User: The target is a NUDIX domain-containing protein from Rhodobacterales.

Target sequence: MIYKACPVALHPDGAPRRVPVFEHPLAGLQLVKGTVRAGEDPTRAAARELFEESGLETRAAIPLGQSDGIVAGERWHFALCRIAPPVRERWQHHCADDGGHLFKFHWIALDEPSDLPAPFDAALAQMRALL

Starting nanobody, numbered sequentially: QVQLVESGGGLVQPGGSLRLSCAASGFTISTSIMGWFRQDPGKEREFVAALTTSRDNAAYADSVKGRFTISRDNAKNTLYLQMNNPKPEDTAVYYCARFPLYGDEDDDGADYYWGQGTQVTVSS

Predicted starting complex, target first:
Amino acid sequence: MIYKACPVALHPDGAPRRVPVFEHPLAGLQLVKGTVRAGEDPTRAAARELFEESGLETRAAIPLGQSDGIVAGERWHFALCRIAPPVRERWQHHCADDGGHLFKFHWIALDEPSDLPAPFDAALAQMRALL
Amino acid sequence: QVQLVESGGGLVQPGGSLRLSCAASGFTISTSIMGWFRQDPGKEREFVAALTTSRDNAAYADSVKGRFTISRDNAKNTLYLQMNNPKPEDTAVYYCARFPLYGDEDDDGADYYWGQGTQVTVSS
């Protein structure tokens, strides 16, 4: 069983509810997620991955739930990560993983259809269900 | 002014039950994510359960899953924690918490709004 953390980071302006997505230069549109380290609290892992991949700093986080239905053999922990204003509407962030990548971030409306591919479309649907 | 007042703590035997209450004022609990945390002396507060704005979703710490149930009564503006089959390791001060979703924090470093806590002691 592989444990994943998926931060649910809501844009601090409120409605409509918006979450960050990024364009991976090779893999296309994605949500932030990452592997929970051995002995790591999954909610802290969600905040850590959010910072590492996007640069967004979490003021407070709370568990929302988990799902085994996103990727076979994986358990995804979802945590709400409250982001302090102000935030940028678009930005780029260098993520050092796998030799480094430049991720291009923007916000999408949580409650509207998206262009996210599997498995991120399922993850987005789970965010809606858990909130 | 947000206030959270816990009650219902006390001594309980293993295998028994206890229900904690958290009376909220200054906000409507159905519009907020609400939670229960607990704390042993000298340790950080540990997550126990959260109830999102959807009544169909509750999150639980693994150590309490299947034994504790979080719920709310919107008419009474009150959050509950039903503690079934408690164990000695559940002994702690239990705190009700409100998790702010958006916008400004209006206090000096607090990331949650907390009640005063209620002691639960499970006899060994």
């Amino acid at each position: 069983m592989i444990y994943k953390a998926c931060p649910v980071a809501l844009h601090p302006d409120g409605a409509p509810r918006r979450v960050p997505v990024f364009e991976h230069p090779l893999a296309g549109l994605q949500l932030v997620k990452g592997t929970v380290r051995a002995g790591e609290d999954p909610t802290r892992a969600a905040a850590r991955e959010l910072f590492e991949e996007s640069g967004l700093e979490t003021r407070a986080a709370i568990p929302l739930g988990q799902s085994d239905g996103i990727v076979a053999g994986e358990r995804w922990h979802f945590a709400l990560c409250r982001i302090a204003p102000p935030v940028r509407e678009r930005w780029q962030h260098h993520c050092a993983d796998d030799g480094g990548h430049l991720f291009k971030f923007h916000w999408i409306a949580l409650d509207e259809p998206s262009d996210l591919p599997a498995p991120f479309d399922a993850a987005l649907a789970q965010m809606r269900a858990l909130l | 002014q947000v206030q959270l007042v816990e009650s219902g703590g006390g001594l309980v035997q293993p295998g028994g039950s206890l229900r904690l209450s958290c009376a909220a004022s200054g906000f409507t609990i159905s519009t907020s994510i609400m939670g229960w945390f607990r704390q042993d002396p000298g340790k950080e507060r540990e997550f126990v359960a959260a109830l999102t704005t959807s009544r169909d979703n509750a999150a639980y710490a693994d150590s309490v899953k299947g034994r504790f149930t979080i719920s709310r009564d919107n008419a009474k503006n009150t959050l509950y924690l039903q503690m079934n089959n408690p164990k000695p390791e559940d002994t702690a001060v239990y705190y009700c918490a409100r998790f702010p979703l958006y916008g400004d924090e209006d206090d000096d470093g607090a990331d949650y709004y907390w009640g005063q806590g209620t002691q639960v002691t499970v006899s060994s």

All structures and binding effects here are computed predictions, not measurements.

What does the replacement S54L do in the binder's CDR2?

Model: S54 only grazes target L131. With leucine there, the design is expected to be a much weaker binder, so the parent sequence stays. Leucine adds no real contact, and the pose shifts: binder N57 loses its hold on target L130, and binder P100 leaves target R82. That displacement probably explains the cost.

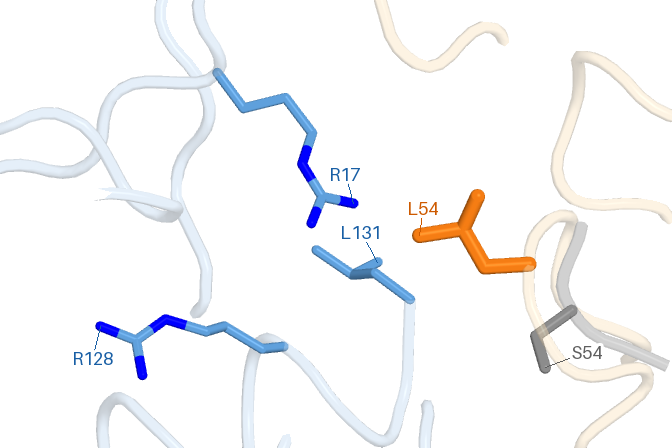
S54L with target R17, R128 and L131, showing the old side chain in gray, the new one in orange and target residues in blue. In every panel, a dashed line is a polar contact in that particular model; the discussion ignores those that don't recur across predictions.

User: What about P100L and Y112F together in CDR3?

Model: P100 rests against target R82, while Y112 touches target I62 and hydrogen-bonds to the A61 backbone. This design is expected to be a stronger binder and becomes the parent sequence. The L100 backbone hydrogen-bonds to R82, and F112 keeps I62, although the A61 bond and some contacts elsewhere disappear. Removing proline may let the loop settle better, but neither replacement can be credited alone.

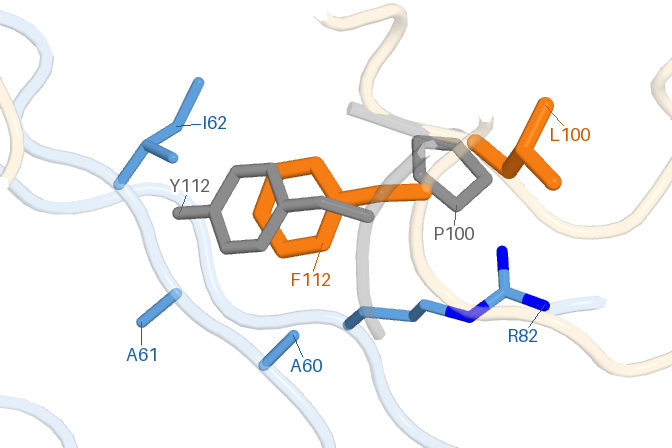
P100L and Y112F with target A60, A61, I62 and R82.

User: How does N57K fare in CDR2?

Model: N57 hydrogen-bonds to the backbone of target L64 and L130. The lysine design is expected to be a much weaker binder and is dropped. K57 merely brushes target A129 and L130, and binder T52 loses its contacts with target L130 and L131. A short amide seems to fit these backbone groups better than a long, charged side chain.

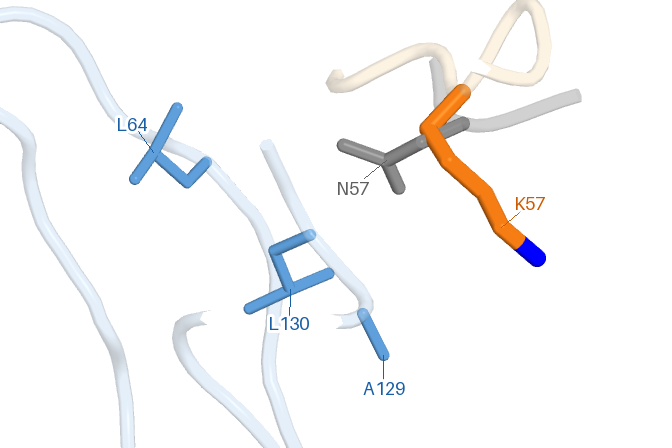
N57K with target L64, A129 and L130.

User: And Y102V with D111Y in CDR3?

Model: Y102 lies against target P12 and the stretch from R82 to P85, while D111 forms salt bridges with target R59 and R82. The result is expected to be a far weaker binder, so neither replacement stays. No reliable pose emerges. Losing the ring, the negative charge or both could be responsible.

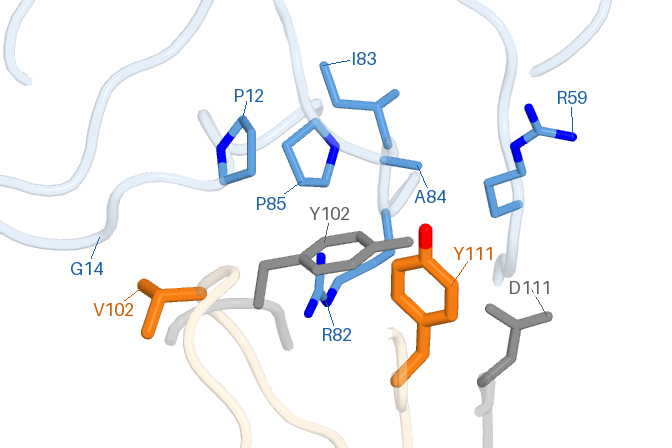
Y102V and D111Y with target P12, R59, R82 and P85.

User: What does D111Q do alone?

Model: Besides pairing with those two arginines, D111 touches target A60. Glutamine gives what is expected to be a much weaker binder, and aspartate stays. The complex cannot be modelled with confidence, but a neutral amide cannot form salt bridges, which suggests that the charge matters here.

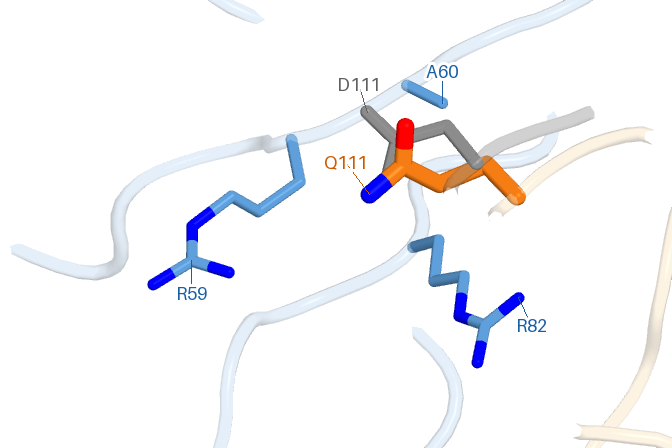
D111Q with target R59, A60 and R82.

User: What happens with G103E in CDR3?

Model: G103 makes only glancing contact with target P12. The new design is expected to be a stronger binder and takes over as the parent sequence. E103 forms a backbone-to-backbone hydrogen bond with P12. Elsewhere, binder D106 gains a salt bridge to target R59 and contact with R82, and binder I33 reaches target L80. The benefit may come from a reshaped loop, since the glutamate forms no salt bridge itself.

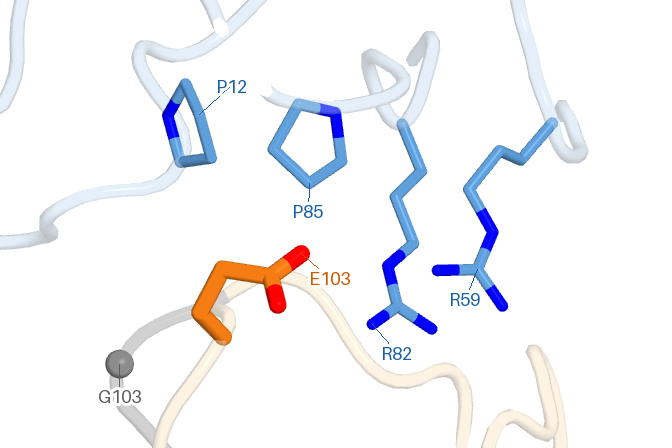
G103E with target P12, R59, R82 and P85, the old binder laid onto the new pose.

User: What about T52L in CDR2?

Model: T52 hydrogen-bonds to the backbone of target L130 and touches L131. This design is expected to be a weaker binder and is set aside. Leucine meets target L64, but binder N57 loses its bond there. New bonds from binder R55 and N57 to the target's R128 and A129 backbone apparently do not compensate. Position 52 may need a side chain that can hydrogen-bond.

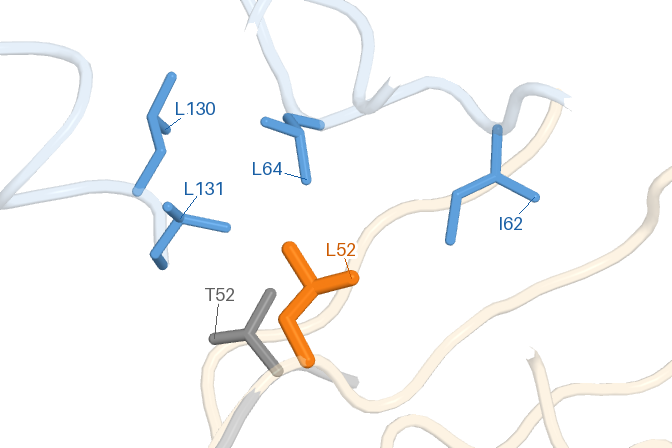
T52L with target I62, L64, L130 and L131.

User: How does L101I in CDR3 compare?

Model: L101 sits against target L10 and L80. The isoleucine version is expected to be about as strong a binder, and the parent sequence keeps leucine. I101 touches the same pair, so this hydrophobic patch seems to accept either shape, even though binder D106 loses its arginine contacts.

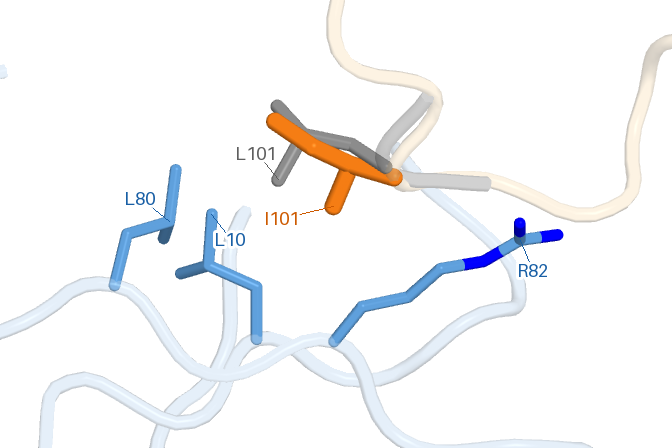
L101I with target L10, L80 and R82.

User: And Y102Q next door?

Model: In the current parent sequence, Y102 covers target L10, P12 and G14. With glutamine, the nanobody is expected to be a weaker binder, so tyrosine remains. Q102 keeps G14 and its backbone bonds to target R82, but it leaves L10 and P12. A broad ring probably covers those nonpolar residues better.

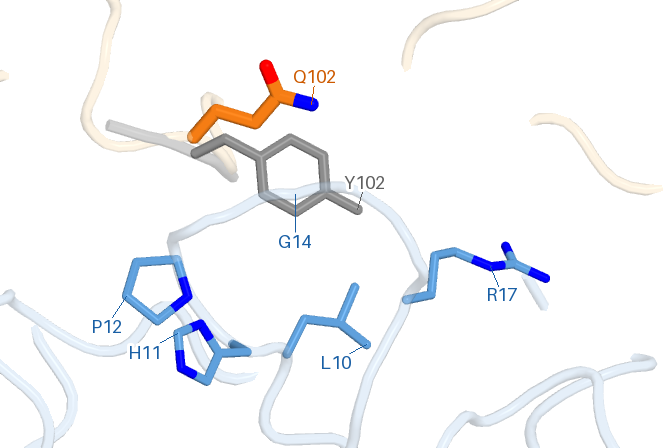
Y102Q with target L10, P12 and G14.

User: What if L101I is combined with G109Q in CDR3?

Model: L101 contacts target L10 and L80, and the G109 backbone hydrogen-bonds to target R59. The combination is expected to be a weaker binder and is not kept. Those contacts persist, but binder F99 loses target A61 and binder D106 no longer rests on target R82. Both losses also occur with L101I alone, so they do not explain the result. The comparison points to G109Q, perhaps because the loop benefits from glycine's flexibility.

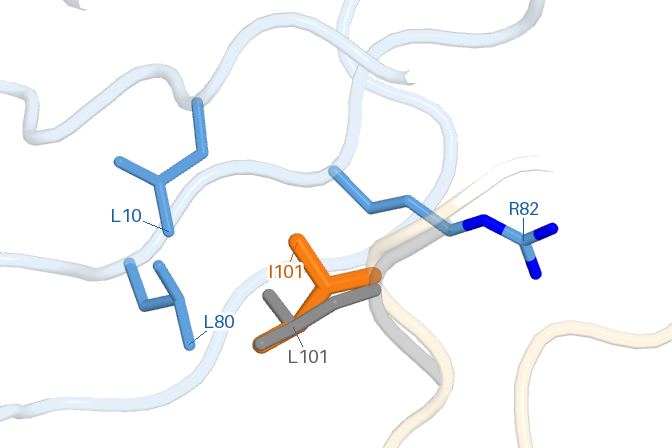
L101I with target L10, L80 and R82.

User: What does A59Y do in CDR2?

Model: Binder A59 touches target L64. The tyrosine design is expected to be a weaker binder, leaving the parent sequence unchanged. Y59 contacts target L64, G65 and L130 and hydrogen-bonds to the L64 and L130 backbone. However, binder N57 loses its bond to L64 and T52 its bond to L130, so tyrosine appears to compete with its neighbors for the same partners.

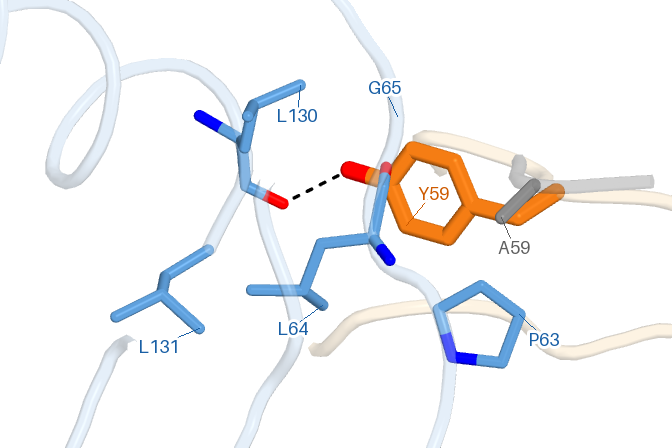
A59Y with target L64, G65 and L130.

User: How about Y102S with G109E?

Model: Y102 lies over target L10, P12 and G14, and G109 bonds through its backbone to target R59. This design is expected to be a weaker binder, and both replacements are discarded. S102 only skims the target, E109 hardly reaches R59 despite its opposite charge, and binder D106 loses its salt bridge there. Lost ring packing and an altered loop are both plausible causes.

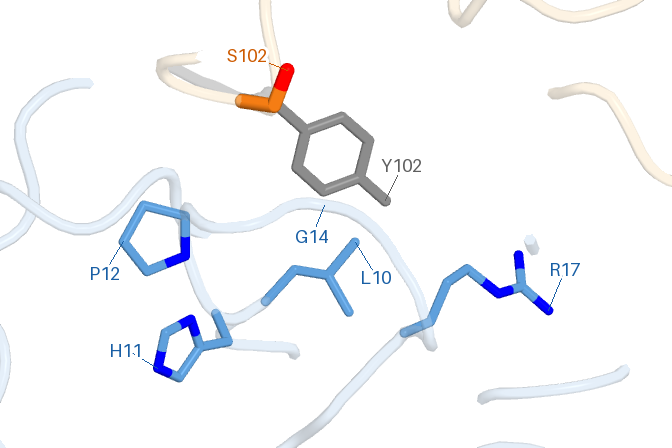
Y102S with target L10, P12 and G14.

User: What follows from F99N in CDR3?

Model: F99 nestles among target A60, A61, I62, L80 and R82. With asparagine, the design is expected to be a far weaker binder, so phenylalanine stays. There is no dependable pose to inspect, but a small polar group is unlikely to fill this largely hydrophobic site on the target's strands.

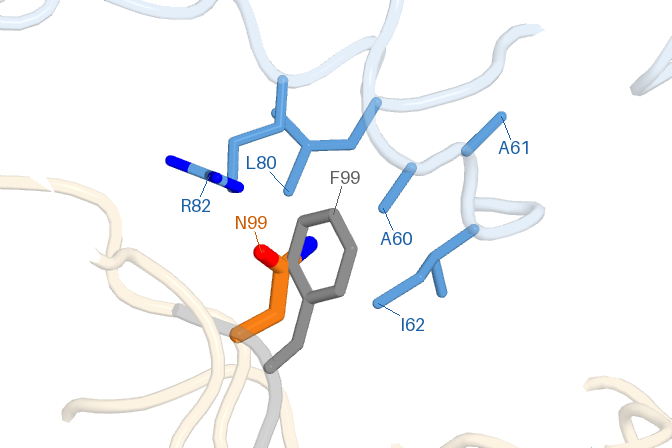
F99N with target A60, A61, I62, L80 and R82.

User: And T52Y?

Model: T52 still bonds to the target's L130 backbone and touches L131. This design is expected to be a stronger binder and becomes the parent sequence. Y52 spreads across target I62, L64, L80 and L131 and hydrogen-bonds to the P63 backbone. Unlike leucine, tyrosine offers both broad hydrophobic coverage and a hydroxyl, which likely accounts for the difference.

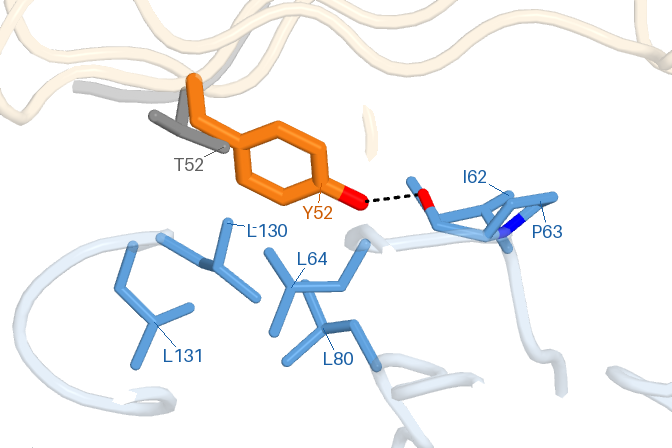
T52Y with target I62, P63, L64, L80 and L131.

User: What does A110K change in CDR3?

Model: A110 hydrogen-bonds through its backbone to target R82. The lysine design is expected to be a binder of similar strength, and alanine is retained. K110 makes the same bond, which plausibly depends little on the side chain.

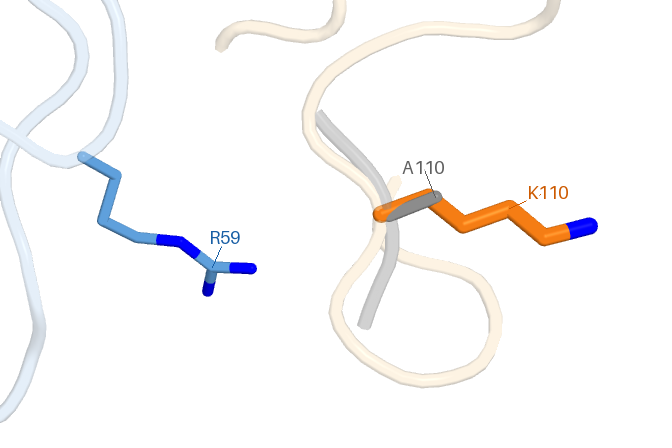
A110K with target R59.

User: What about F99L with G109S?

Model: F99 now contacts target A60, I62, L80 and R82, and the G109 backbone bonds to target R59. The result is expected to be a much weaker binder and is not carried forward. Its placement is too uncertain to assign contacts. Leucine may underfill the ring's site and serine may restrict the loop, but their effects cannot be separated.

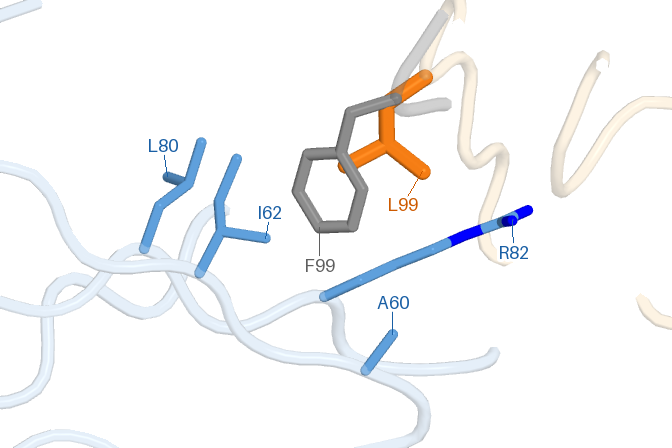
F99L with target A60, I62, L80 and R82, the variant laid onto the earlier design's pose.

User: Which design is best overall?

Model: The one carrying T52Y, P100L, G103E and Y112F. It is expected to be a much stronger binder than the starting nanobody, and its interface is predicted with confidence.

Final sequence: QVQLVESGGGLVQPGGSLRLSCAASGFTISTSIMGWFRQDPGKEREFVAALYTSRDNAAYADSVKGRFTISRDNAKNTLYLQMNNPKPEDTAVYYCARFLLYEDEDDDGADFYWGQGTQVTVSS

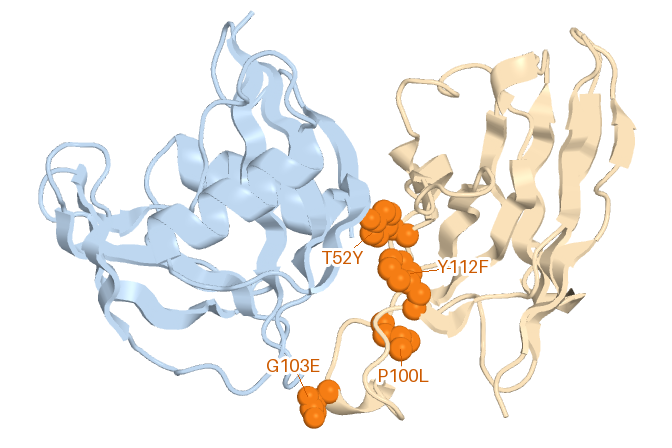
The whole final complex, with the target pale blue, the binder pale orange and side chains that differ from the start as orange spheres.

User: What does this target want from a binder?

Model: The predictions favor aromatic rings over the target's hydrophobic strands around I62 and L80: phenylalanine at binder position 99, and tyrosine at 52, where it also bonds to the target backbone. Leucine or isoleucine suits 101, tyrosine at 102 covers target L10 and P12, and L100 and F112 are favored as a pair.

They also favor negative charge facing target R59 and R82, supplied by binder D111 and supported by D106. Hydrogen bonds to the target backbone complete the interface, from binder N57 to L64 and L130 and from the main chain of binder E103 to P12.

On the binder, they disfavor neutralizing D111, removing the rings at 99 or 102, putting leucine at 52, and adding bulk at 54, 57 or 59. Glycine looks safest at 109, though its replacements appear only in combinations.